The HicA site considered here posed a mixed chemical problem: a binder had to accommodate nonpolar side chains on helices, positively charged lysines and an N-terminal loop with exposed backbone groups. Variants of a 121-residue nanobody were compared against this bacterial toxin. Every structure described, and every gain, loss or lack of change in binding, was computed rather than measured.

Target sequence: MKANPAGIKYAELCKVCDDYFGKPTQKSTSHRRYKTPWPGDPRVNIQNKNRMAKPYQVKQVLKAIQLLAGG

Starting nanobody sequence: EVQLVESGGGLVQPGGSLRLSCAASGFNIRYNWMYWVRQAPGKGLEWVSEIIIIFGIIKYPDSVKGRFTISRDNAKNTLYLQMNSLRPEDTAVYYCAKDNEDTFEIEEDYRGQGTLVTVSS

Residues were numbered sequentially along each chain, not by an antibody scheme. Each trial edited the baseline, meaning the best design up to that point.

## Trial 1: F55P

Under F55P, the predicted affinity moved sharply downward. In the baseline, Phe55 in the binder's CDR2 loop lay against a nonpolar patch formed by target Ile8, Leu13, Val16, Val58 and Leu62. The proline variant could not be placed reliably on the target. Proline probably left much of the patch uncovered, and may also have distorted the loop backbone.

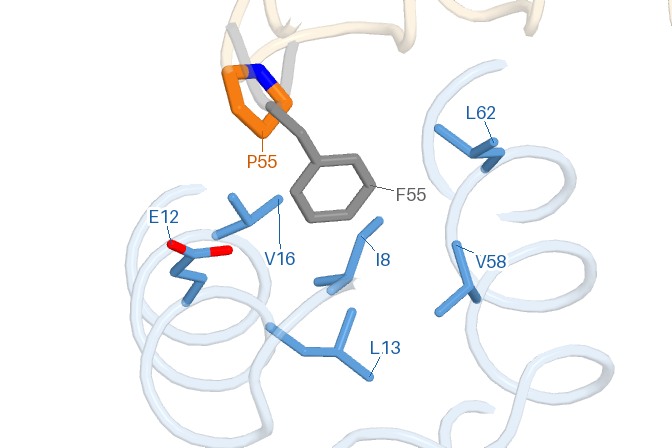
F55P is laid onto the baseline pose near target Ile8, Val16 and Leu62, with the old side chain gray, the new one orange and target residues blue. Dashes in these pictures mark polar contacts in a single prediction; the text follows the consensus of the predictions, so the two can differ.

## Trial 2: F27Y and E50H

The result for F27Y with E50H was likely much worse binding. Binder Phe27 in CDR1 had only grazed target Gln66 and Gly71, as had Glu50 in CDR2 with target Asn4, Pro5 and Ala6. The variant had no dependable bound model. Such marginal contacts did not explain the loss, and neither edit could be blamed individually.

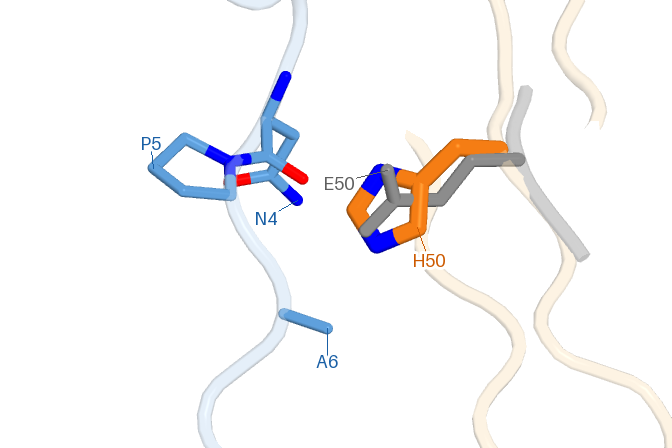
E50H is overlaid on the baseline pose beside target Asn4, Pro5 and Ala6.

## Trial 3: F55W

For the F55W variant, computed affinity fell far below the baseline. Tryptophan kept binder position 55 aromatic, yet no convincing binding mode emerged. Its larger ring system, which carries a polar NH, may have fitted poorly where phenylalanine met target Leu13, Val16 and their neighbors.

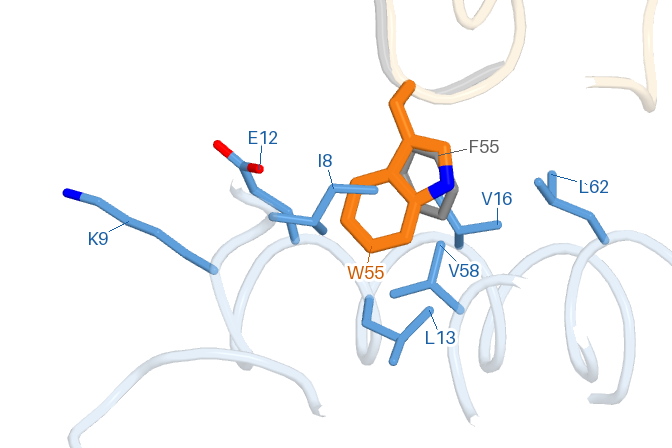
F55W is superimposed on the baseline pose among target Ile8, Leu13, Val16 and Leu62.

## Trial 4: W33A

The modeling suggested that W33A loosened binding relative to the baseline. Binder Trp33 in CDR1 had rested against target Pro5, a common pairing of aromatic and proline rings. With alanine, the binder's placement became uncertain. A lone methyl group probably offered too little nonpolar surface to replace the indole.

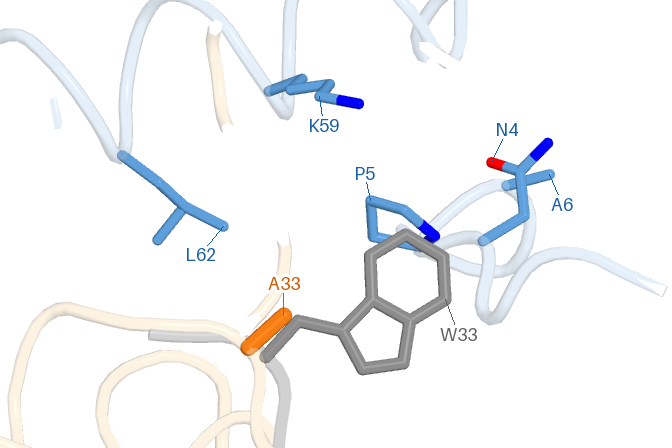
W33A is shown with target Pro5, Lys59 and Leu62.

## Trial 5: F55T

With F55T, the binder was expected to bind far less strongly. The contacts of binder Phe55 with the nonpolar patch gave way to an unresolved interface. Threonine is short and partly polar, so it probably could not span the surface between target Ile8 and Leu62. The starting design remained the baseline.

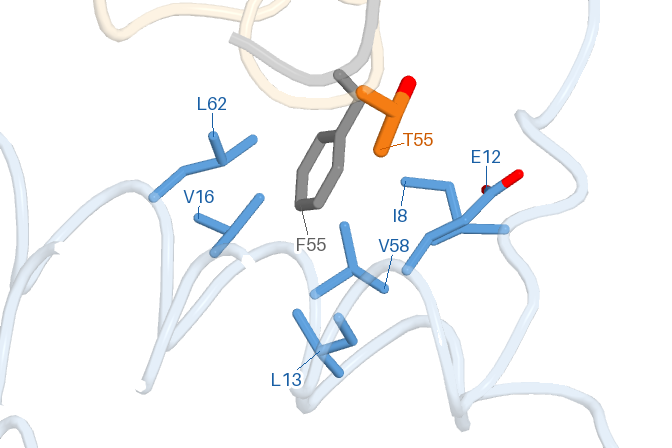
F55T is laid onto the baseline pose near target Ile8, Val16, Val58 and Leu62.

## Trial 6: W33I

Relative to the baseline, W33I strengthened the predicted association with the target. Whereas binder Trp33 had contacted target Pro5 in the loop, Ile33 packed against target Leu62 on a helix. Binder Glu101 took over the salt bridge to target Lys63 from binder Asp102, and binder Asn32 lost its hydrogen bond to target Gln66.

Taken with the alanine result, this suggested that position 33 benefited from an aliphatic side chain large enough to reach the leucine, although the rearranged polar contacts may also have contributed. W33I was carried forward.

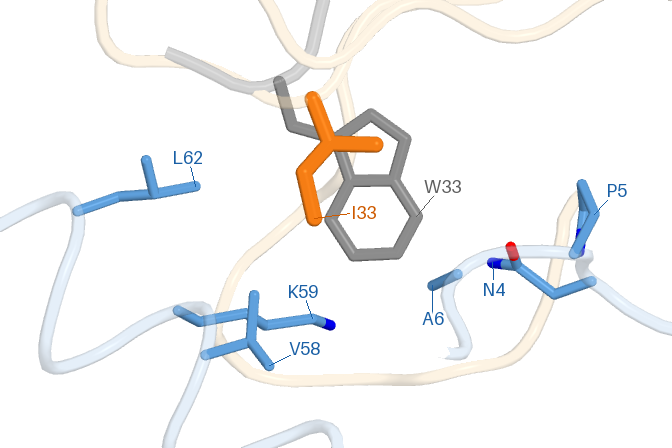
W33I is shown with target Pro5, Val58, Lys59 and Leu62.

## Trial 7: F55K

Under F55K, modeled affinity dropped steeply. Binder Phe55 still covered the same nonpolar patch in the new baseline, while the lysine variant yielded no trustworthy complex. Replacing a flat ring with a flexible, charged chain probably sacrificed packing, and burying the charge would have required stripping away its water.

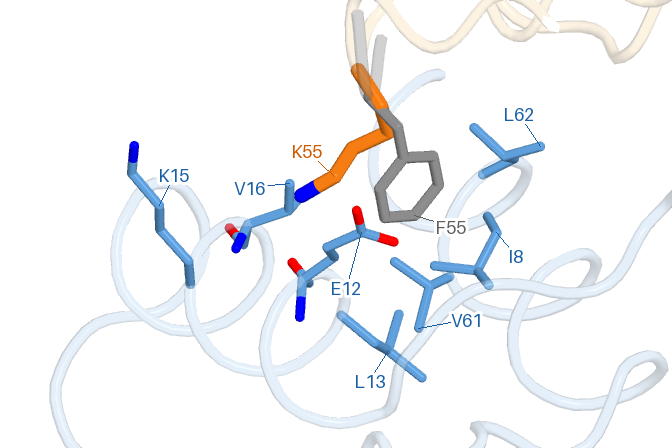
F55K is overlaid on the baseline pose near target Glu12, Leu13, Val16 and Leu62.

## Trial 8: F55L

In short, F55L was predicted to bind worse. Binder Leu55 retained contact with target Ile8 and Val16 but lost the packing that phenylalanine had made with target Leu13, Val58 and Leu62. The penalty was smaller than for the earlier replacements at this position. Nonpolar character of roughly suitable size thus appeared to preserve part of the interaction, with the phenyl ring needed for full coverage.

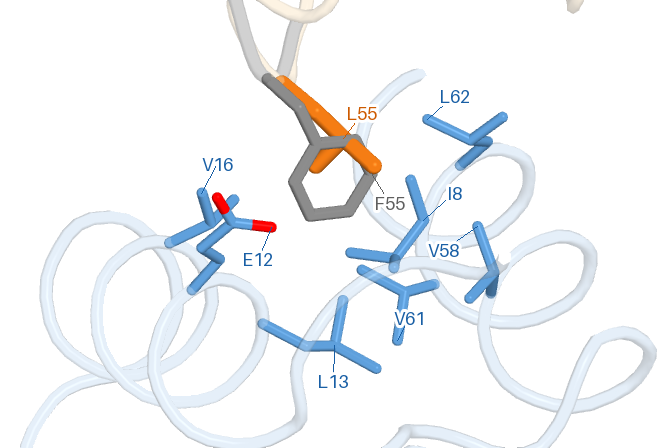
F55L is shown among target Ile8, Leu13, Val16, Val58 and Leu62.

## Trial 9: F104T

For the F104T variant, predicted affinity stayed about level with the baseline. Binder Phe104 in CDR3 had leaned on target Tyr56, whereas Thr104 only brushed target Lys2. Meanwhile, binder Ile33 gained packing against target Lys59. Either the aromatic contact contributed little in this design, or the new contact offset its loss. The edit was not retained.

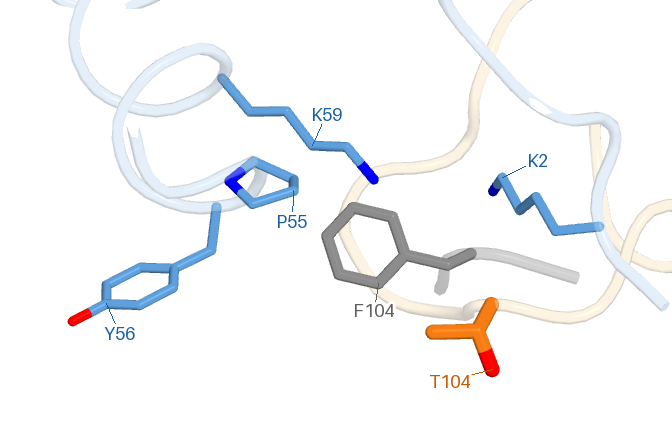
F104T is shown with target Lys2, Pro55, Tyr56 and Lys59.

## Trial 10: Y31S

The calculations indicated that Y31S greatly loosened binding. Binder Tyr31 in CDR1 had lain across target Ile65, Gln66 and Ala69, near the end of the C-terminal helix. No reliable arrangement was found for the serine variant. Serine kept a hydroxyl group but lacked the ring, which suggested that tyrosine's reach and broad face mattered here.

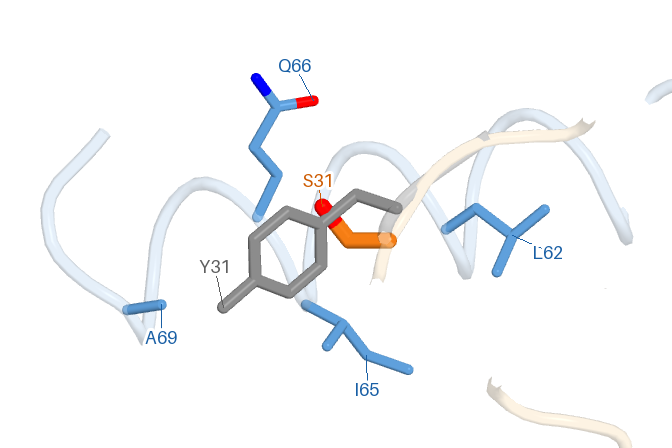
Y31S is shown beside target Ile65, Gln66 and Ala69.

## Trial 11: Y31R and I106T

With Y31R and I106T together, the binder was expected to bind much less strongly. In the baseline, binder Tyr31 covered the helix around target Ile65, while Ile106 in CDR3 made only glancing contact with target Lys2. The variant's interface could not be defined. Placing a charged arginine over a largely nonpolar surface was a plausible cause, but the trial did not separate the two edits.

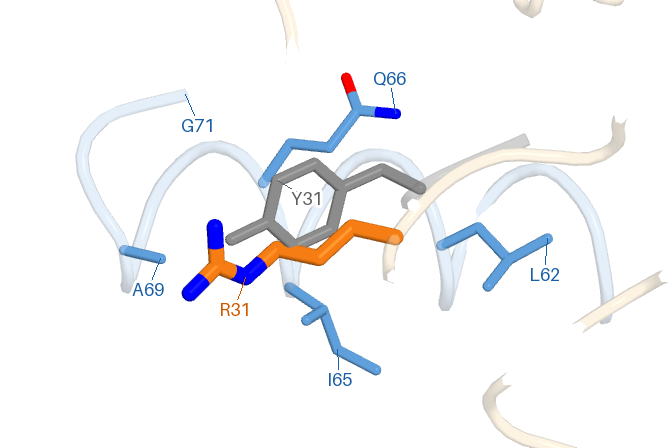
Y31R is shown near target Ile65, Gln66, Ala69 and Gly71.

## Trial 12: Y31H and F55W

Relative to the baseline, Y31H with F55W greatly weakened the computed association. The pair replaced the binder rings facing target Ile65 and the patch around target Val16, and left the bound geometry uncertain. F55W alone had caused a large loss in the starting design and could have accounted for this one, so little could be inferred about histidine at position 31.

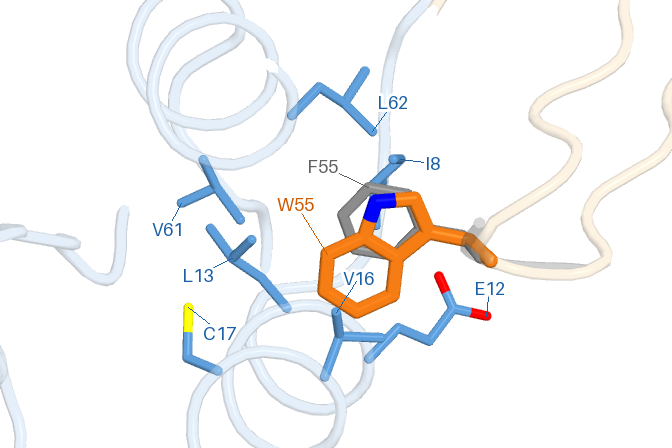
F55W is laid onto the baseline pose near target Ile8, Leu13, Val16 and Val61.

## Trial 13: Y31F and F55E

Under Y31F and F55E, predicted affinity moved far downward. Binder position 31 kept the ring that had faced target Ile65 and lost only its hydroxyl, whereas position 55 acquired a carboxylate where phenylalanine had met nonpolar residues. No credible complex resulted. Given the other replacements of Phe55, glutamate was the likelier cause, although Y31F was not tested alone.

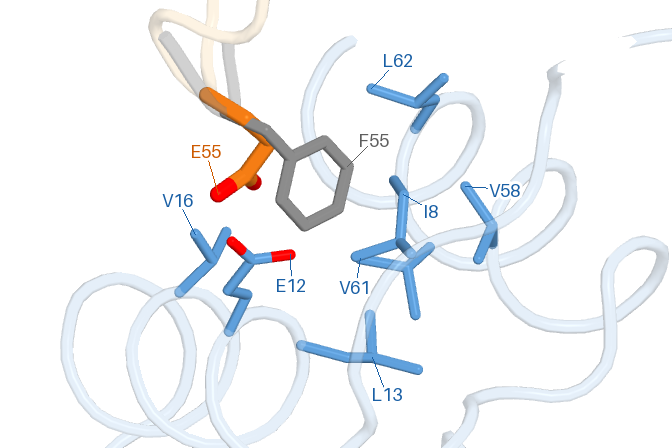
F55E is superimposed on the baseline pose near target Glu12, Leu13, Val16 and Leu62.

## Trial 14: N32T and I52W

The prediction for N32T with I52W was worse binding. Binder Asn32 in CDR1 had made scant contact with target Gln66, while Ile52 in CDR2 had sat against target Ile8 and Leu62. The variant's contacts could not be assigned with confidence. Tryptophan may have crowded a patch shared with binder Phe55, but an effect of threonine on CDR1 could not be excluded.

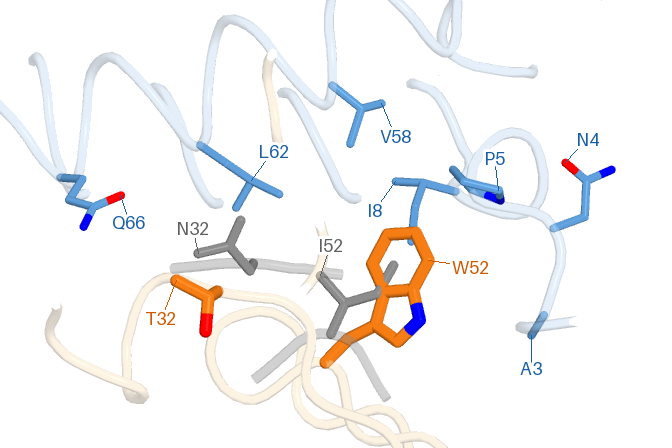
I52W and N32T are shown with target Pro5, Ile8, Leu62 and Gln66.

## Trial 15: I57S

For the I57S variant, computed affinity rose above the baseline. Binder Ile57 in CDR2 had packed against target Ile8, which Ser57 scarcely reached. However, the binder's own Lys59 gained contact with target Gly7. A smaller, polar residue may have let this part of CDR2 settle closer to the target loop, while binder Ile52 and Phe55 continued to cover target Ile8. I57S was carried forward alongside W33I.

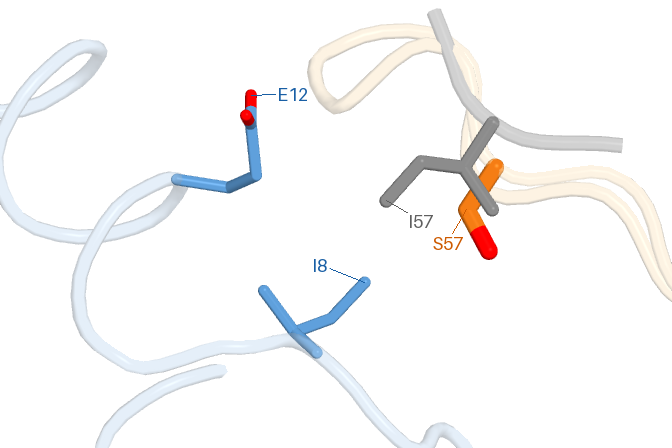
I57S is shown beside target Ile8 and Glu12.

## Trial 16: I106L and D109L

The modeled complex suggested that I106L with D109L, both in CDR3, tightened binding. Binder Ile106 had packed against target Lys2 alone. Leu106 lay along target Met1, Lys2 and Ala3, and its backbone formed a hydrogen bond with that of Met1. Binder Asp109 had held a salt bridge to target Lys2, whereas Leu109 made no persistent target contact.

Elsewhere, binder Phe104 gained a backbone-to-backbone hydrogen bond with target Ala3, and binder Asp99 gained packing against target Lys59. A hydrogen bond from binder Arg30 to target Tyr20 was lost, as was the contact of binder Trp47 with target Ala3. Strand-like pairing of CDR3 with the target's N-terminus may have outweighed these losses, though neither edit could be credited separately. Both were retained.

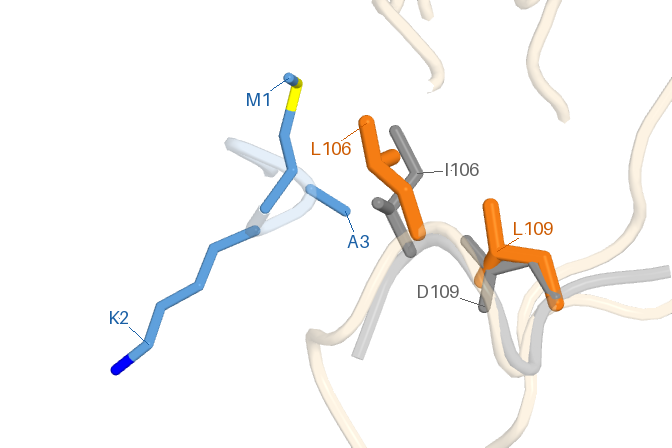
I106L and D109L are shown with target Met1, Lys2 and Ala3.

The best design overall combined W33I, I57S, I106L and D109L. It was predicted to bind far better than the starting nanobody, and its interface was modeled with moderate confidence.

Final nanobody sequence: EVQLVESGGGLVQPGGSLRLSCAASGFNIRYNIMYWVRQAPGKGLEWVSEIIIIFGSIKYPDSVKGRFTISRDNAKNTLYLQMNSLRPEDTAVYYCAKDNEDTFELEELYRGQGTLVTVSS

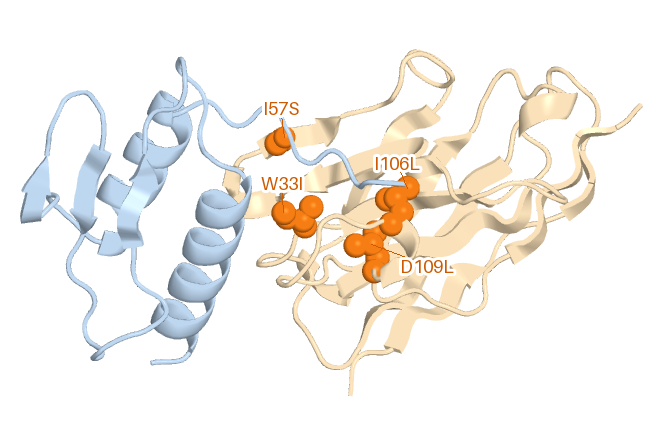
The whole final complex is shown with the target pale blue, the binder pale orange and the side chains that differ from the start as orange spheres.

The predictions favored a binder built around two aromatic residues: Phe55 on the patch of target Ile8, Leu13, Val16, Val58 and Leu62, and Tyr31 across target Ile65, Gln66 and Ala69. Medium-sized aliphatic side chains, binder Ile33, Ile52 and Ile54, completed the packing around target Leu62, while a small, polar serine was preferred to isoleucine at binder position 57.

In the favored CDR3, Asp99 and Glu101 formed salt bridges with target Lys59 and Lys63, respectively, although neither was tested by an edit. Binder positions 104 and 106 paired with the target's N-terminal backbone when leucines occupied 106 and 109, and the salt bridge from Asp109 was dispensable in that combination. The predictions argued against shrinking binder position 31 to serine or 33 to alanine and, less certainly, against added bulk at 52. Most consistently, they argued against replacing Phe55, whether with a smaller, larger, polar or charged residue.